The target is competence protein ComK from Sporosarcina.

Target sequence: MKDEISLFISRTLALKSVHSGKYFSKIITMDGIYFSTLKPIDLLNKACLRHHSSKAGRKEAAKELLKYRQKTPFLISDEVGVFPTNGSKNPDCIWIFSHFFDAKRLDSKNTLLTFNNEITINVPVSLYTVTKQKTRLHTLLSHVQYSKNQYISEQSLFGVKEEHTKYDTESTD

Starting minibinder sequence: MSEAAARFLSGTLARAPLPRRKGDKRKTAKVTVMANGRVASAEISADATEEQIFPAFDRLLERIRQ

Modelled complex:
Amino acid sequence: MKDEISLFISRTLALKSVHSGKYFSKIITMDGIYFSTLKPIDLLNKACLRHHSSKAGRKEAAKELLKYRQKTPFLISDEVGVFPTNGSKNPDCIWIFSHFFDAKRLDSKNTLLTFNNEITINVPVSLYTVTKQKTRLHTLLSHVQYSKNQYISEQSLFGVKEEHTKYDTESTD
Amino acid sequence: MSEAAARFLSGTLARAPLPRRKGDKRKTAKVTVMANGRVASAEISADATEEQIFPAFDRLLERIRQ
């Protein structure tokens, strides 16, 4: 079951910095391009808060599992993750969400991502970097699935099911 | 929809259409601003660049504030 906010997060393809007028973020989604008055790190933290966590906590969990501390990808939820193309303080950093995409080398420092809905995104890093980051993100997603399968197999020991994010349902005003 | 996302994000959310693709014959595209539980929209050139879009966002936001 997904609410409107979770659906928006799940349909996001990429997130990057801008500084145009009052907007600090460009959000590329399957349904259009959005601009937000919040910075990318604040948007990511809010997305994590929707799932009862913080960006800092999600990032630290990813670092522990991956044993790699540079440009660390992280999970927003069990089904949605992101990886940065560059260090997060780099203004050219683009956060790529965990959707299927084909990647094509444009040159030694630029890669073209093509998503299933035909949206393309140029990223300012090599194909090698994109592939490495995508693999690291996949490792995180796979580990969660493995852990969930272990939890389901052991549910008689714990006796509970994790609650969905009910408070995330927005009421009409 | 995007209004709920704007409230959750505690800010202004402005929407522009995806860039035109091969075969897209539309001459205009809809831009939208969502803030403070309100929505405003306008048509702009489908060929508008990001720099051309932001003044439209400003005009829409002013409309919302009134």

However plausible they look, the structures and binding effects here are computed predictions, not measurements.

What happens when the binder takes on A16K and R21A together?

Prediction: It is expected to be a far weaker binder, so the starting sequence remains the working design. Binder Ala16 pairs backbone to backbone with target Ile33, while Arg21, in a binder loop, only grazes target Glu118. The variant cannot be placed reliably on ComK. A long, charged lysine may disturb the strand pairing, but this round cannot separate the swaps.

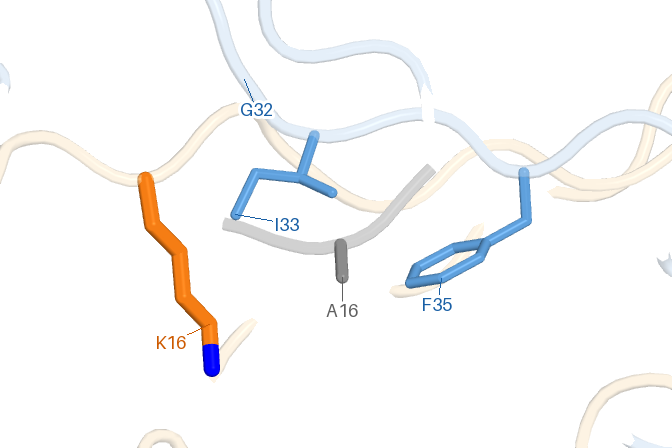
A16K near target Gly32, Ile33 and Phe35, with the old side chain gray, the new one orange and target residues blue. Dashes in these pictures mark polar contacts in a single prediction; only those that persist from model to model count as bonds in the text.

How does T12V fare?

Prediction: This variant is expected to be a stronger binder and becomes the working design. In the loop before the binder's first strand, valine keeps threonine's backbone hydrogen bonds and packing with target Thr37 but loses contact with target Tyr23. Trading a hydroxyl for a methyl may ease burial, though the contacts do not explain the gain.

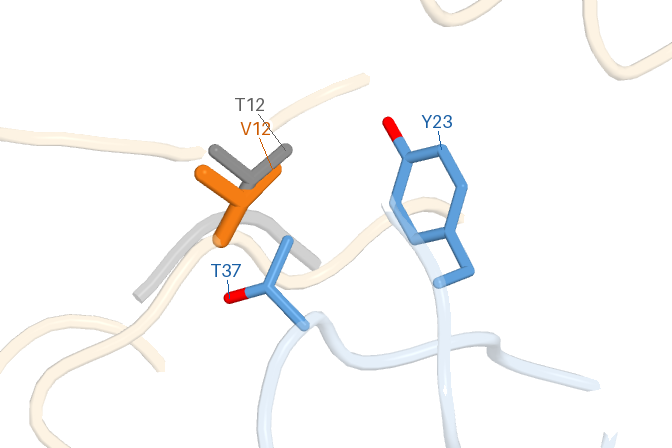
T12V beside target Tyr23 and Thr37.

What about L9K, in the binder's first helix?

Prediction: A weaker binder is expected, and leucine stays. Binder Leu9 rests against target Phe8 and Leu43, whereas lysine finds no lasting partner. The binder shifts, and its own Phe8 leaves target Ile5 and Lys46. This greasy patch probably accommodates a charge poorly.

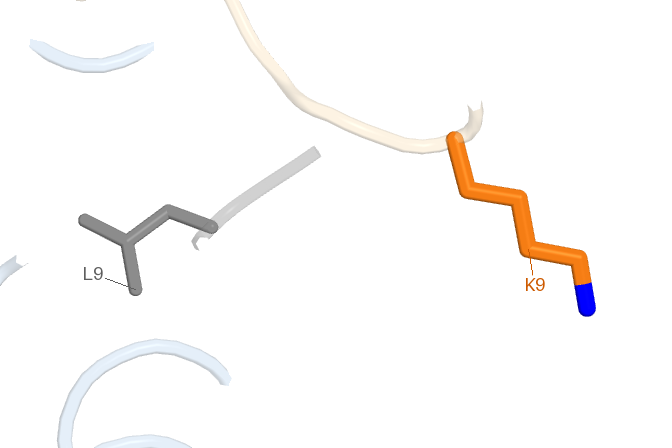
L9K, with the old binder superimposed on the new pose.

What does A5I do, one turn earlier?

Prediction: The result is expected to be a stronger binder, so Ile5 joins the working design. Like alanine, it touches target Phe8, but its larger hydrocarbon side chain probably covers the ring better. Nearby, binder Phe8 now reaches that ring too, binder Leu9 meets target Tyr34, and the backbone of binder Arg7 hydrogen-bonds to target Lys46.

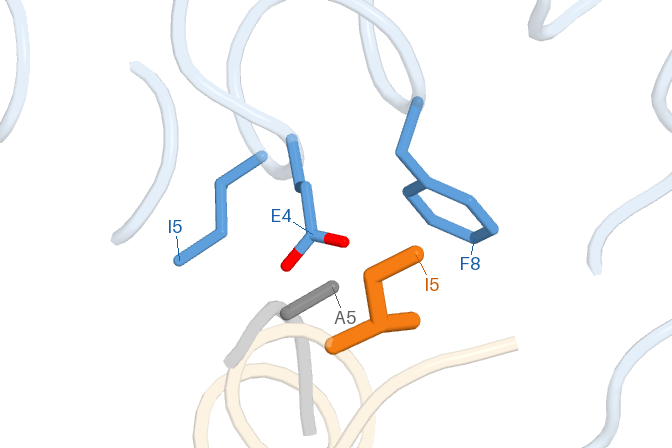
A5I alongside target Glu4, Ile5 and Phe8.

How does the binder respond to E50M, in its second helix?

Prediction: It is expected to be a much weaker binder, and the swap is dropped. Binder Glu50 forms a salt bridge with target Lys26 and leans on target Phe35. With methionine, no convincing arrangement of the complex emerges, plausibly because a neutral side chain cannot replace that charge pair.

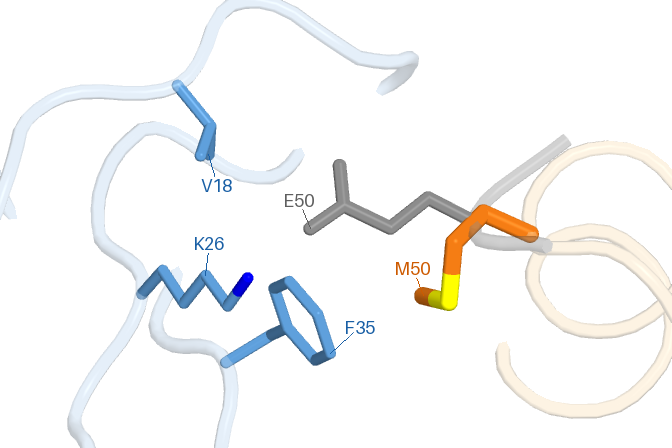
E50M near target Val18, Lys26 and Phe35.

And if S10N is paired with E50D?

Prediction: Together they are expected to make a stronger binder, and both are carried forward. Binder Asp50, shorter but still acidic, keeps the salt bridge to target Lys26 and lies against both it and Phe35. In the binder's loop, Asn10 retains serine's contact with target Leu38 and adds a hydrogen bond to target Thr37. This round alone cannot assign the credit.

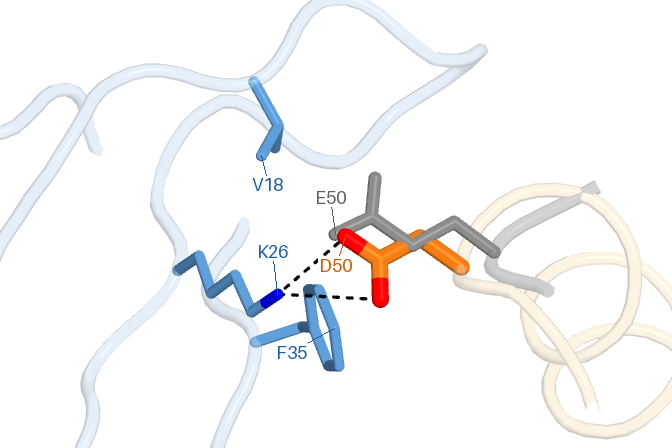
E50D with target Val18, Lys26 and Phe35.

What comes of combining I5D and L13I?

Prediction: A far weaker binder is expected, and neither swap is kept. Binder Ile5 sits on target Phe8, and Leu13, in the binder's first strand, on target Tyr34; the variant has no dependable placement. A charge beside the phenyl ring could be responsible, as could isoleucine's different branching.

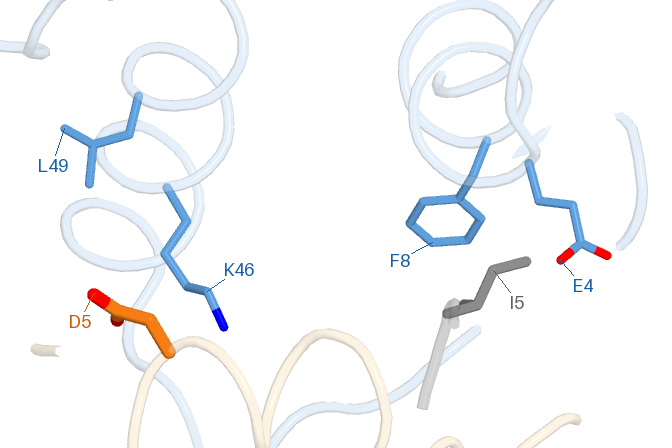
I5D among target Glu4, Phe8, Lys46 and Leu49.

What does I5S do on its own?

Prediction: This is expected to be a much weaker binder, so Ile5 stays. Where isoleucine covers target Phe8, small, polar serine leaves the whole binding arrangement uncertain. Alongside the alanine and aspartate variants, this suggests that the position needs nonpolar bulk.

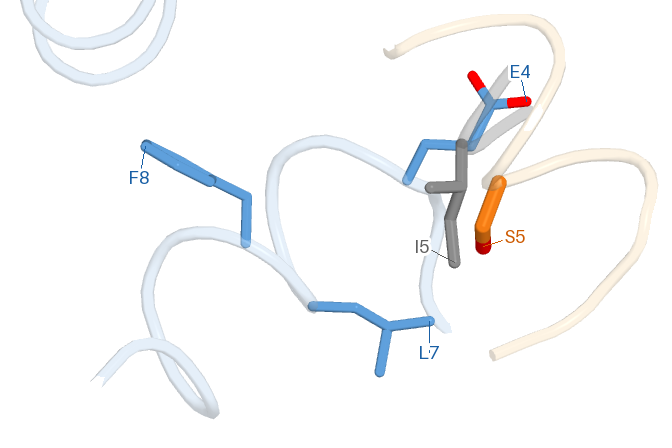
I5S beside target Glu4, Leu7 and Phe8.

Where do L9T and A14V take the design?

Prediction: The pair is expected to yield a far weaker binder and is set aside. Binder Thr9 gives up leucine's contacts with target Phe8 and Tyr34, instead touching Leu43 and bonding through its backbone to Ser36. Binder Val14 keeps alanine's strand pairing with target Phe35, but its packing moves from target Tyr23 to Phe35. Lost hydrophobic coverage or crowding along the strand could explain the drop.

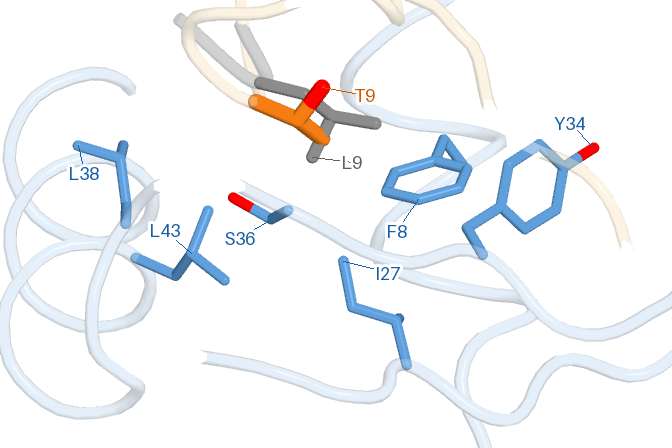
L9T amid target Phe8, Tyr34, Ser36 and Leu43.

What is the effect of R21N?

Prediction: Binding is expected to be about the same, and the working design keeps Arg21. Either side chain only brushes target Glu118, so this loop position probably contributes little. That hints at A16K as the trouble in the first round, without proving it.

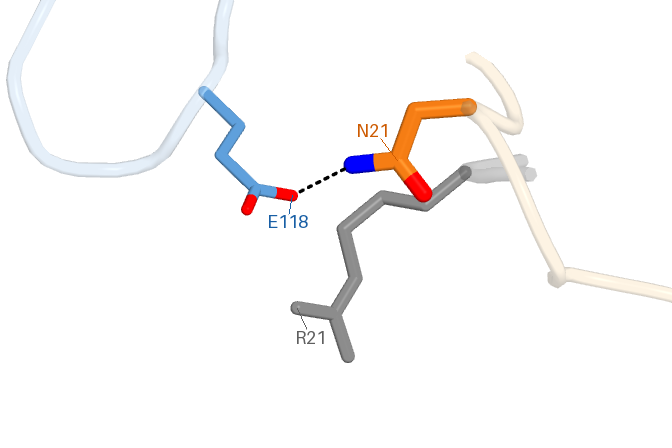
R21N near target Glu118.

How do M34V and F57M play out?

Prediction: The variant is expected to be a much weaker binder and is discarded. Position 34, in the binder's second strand, has no stable contact with ComK before or after. Met57, in its second helix, touches target Tyr23 and Phe35 just as phenylalanine does. A flexible chain may fit these rings less well than another ring, or Val34 may disturb the binder's fold.

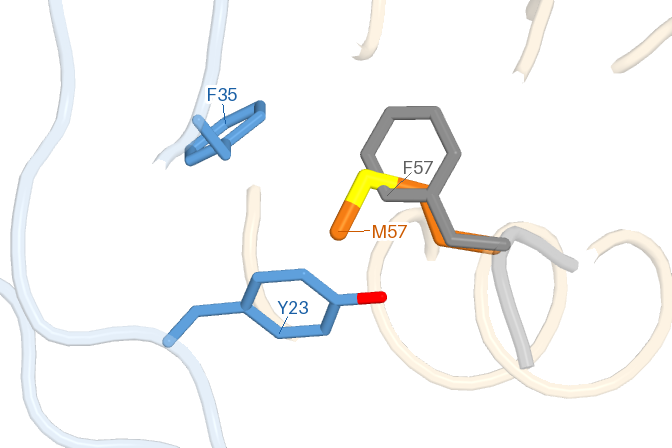
F57M against target Tyr23 and Phe35.

What if N10Q lengthens the amide side chain by one carbon?

Prediction: A far weaker binder is expected, so Asn10 remains. Glutamine still touches target Leu38, but its hydrogen bond to target Thr37 comes from the backbone instead of the side chain. The binder's first helix also loses contacts with target Ile5, Phe8 and Lys46, suggesting that the extra length unsettles the neighboring fit.

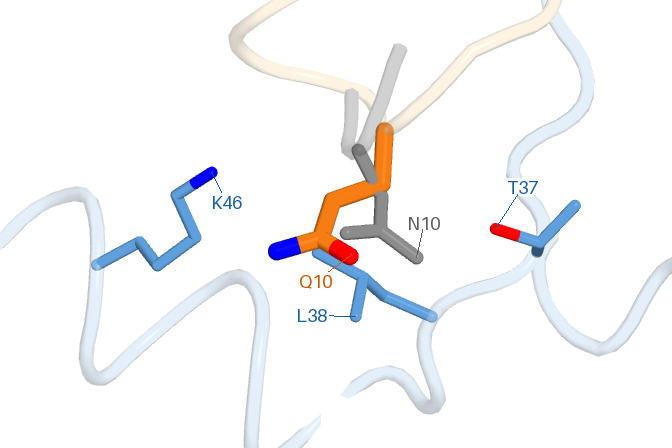
N10Q beside target Thr37, Leu38 and Lys46.

What follows from reversing a charge with R15E?

Prediction: This is expected to be a comparable binder, and Arg15 is retained. On the binder's first strand, arginine lies against target Tyr34 and hydrogen-bonds to the backbone of target Asp31. Glutamate keeps the packing and bonds to Tyr34 instead, perhaps an even trade.

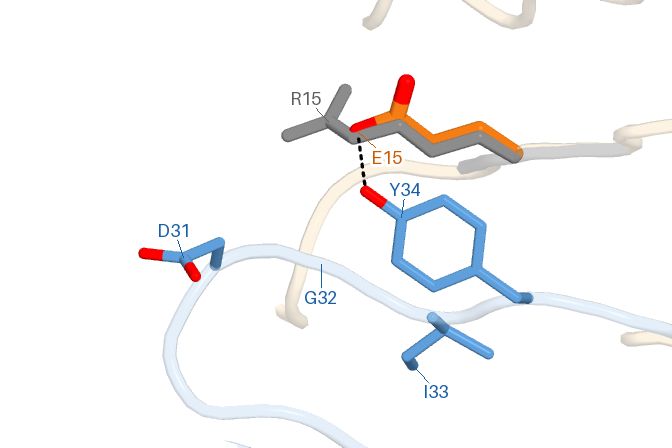
R15E alongside target Asp31, Gly32, Ile33 and Tyr34.

How about introducing acids with F8E and L61D?

Prediction: The outcome is expected to be a much weaker binder, and both swaps are dropped. Binder Phe8 nestles among target Ile5, Phe8, Ile9, Lys46, Ala47 and Arg50. Glutamate keeps packing only with Ile5 and Lys46, while forming a salt bridge to Arg50. Binder Leu61 hardly reaches target Lys22 and Tyr23; aspartate pairs with Lys22, but binder Asp58 loses its own bridge there. The new charge pairs apparently cannot repay the lost contacts.

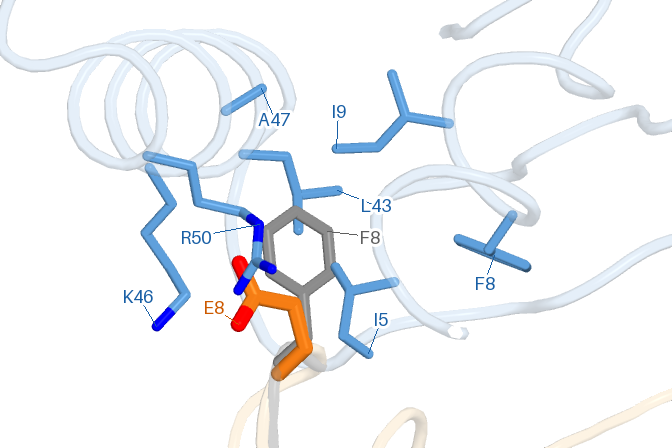
F8E among target Ile5, Phe8, Ile9, Lys46, Ala47 and Arg50.

What do L13T and D58E bring?

Prediction: They are expected to produce a far weaker binder, leaving the working design unchanged. Binder Thr13 trades leucine's contact with target Tyr34 for a hydrogen bond to the backbone of target Phe35. In the binder's second helix, Glu58 loses aspartate's salt bridge to target Lys22 despite having the same charge. Either loss could matter.

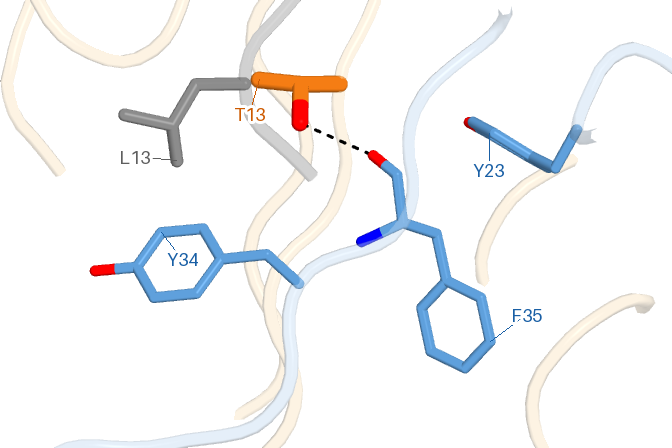
L13T near target Tyr23, Tyr34 and Phe35.

What happens when N10S restores the original serine?

Prediction: The reverted design is expected to be a weaker binder, so Asn10 stays. Here both residues hydrogen-bond to target Thr37 and touch target Leu38, leaving the difference unexplained. Because binder Asp50 is unchanged, this round does show that Asn10 contributes in its own right.

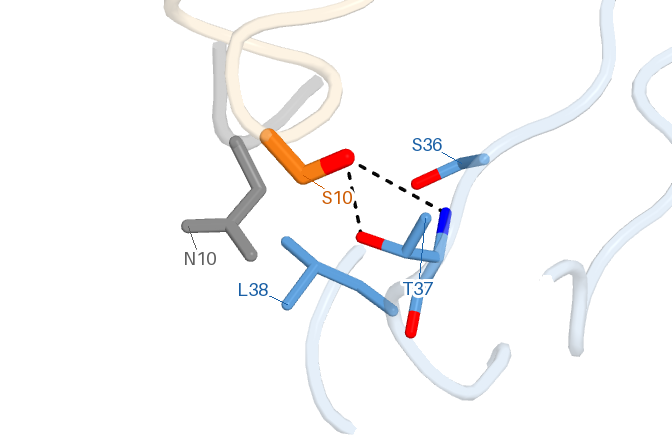
N10S beside target Ser36, Thr37 and Leu38.

The best design overall carries A5I, S10N, T12V and E50D. It has a confidently modelled interface and is expected to be a far stronger binder than the starting design.

Final sequence: MSEAIARFLNGVLARAPLPRRKGDKRKTAKVTVMANGRVASAEISADATDEQIFPAFDRLLERIRQ

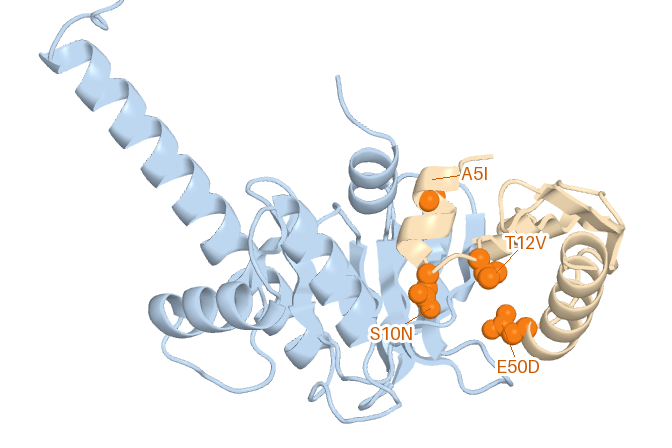
The final complex, with ComK pale blue, the binder pale orange and side chains that differ from the start as orange spheres.

For ComK, the predictions favor a binder whose first helix presents a hydrophobic face, with Ile5, Phe8 and Leu9 gathered around target Phe8. The following loop does best with asparagine at position 10, by target Thr37, and valine at 12. The binder's strand then pairs with target Phe35 and Ile33 through the backbones of Ala14 and Ala16, while its Leu13 covers target Tyr34. On the second helix, aromatic Phe54 and Phe57 meet target Tyr23 and Phe35, and the short acids Asp50 and Asp58 pair with target Lys26 and Lys22. Binder positions 15 and 21 tolerate the single swaps tried.

The predictions argue against polar or charged residues on the first helix's hydrophobic face, removing the acid at 50, or lengthening the amide at 10. Enlarging the strand alanines or replacing binder Leu13, Phe57 or Asp58 also looks risky, although that evidence, like the case for binder Phe8, comes only from paired swaps.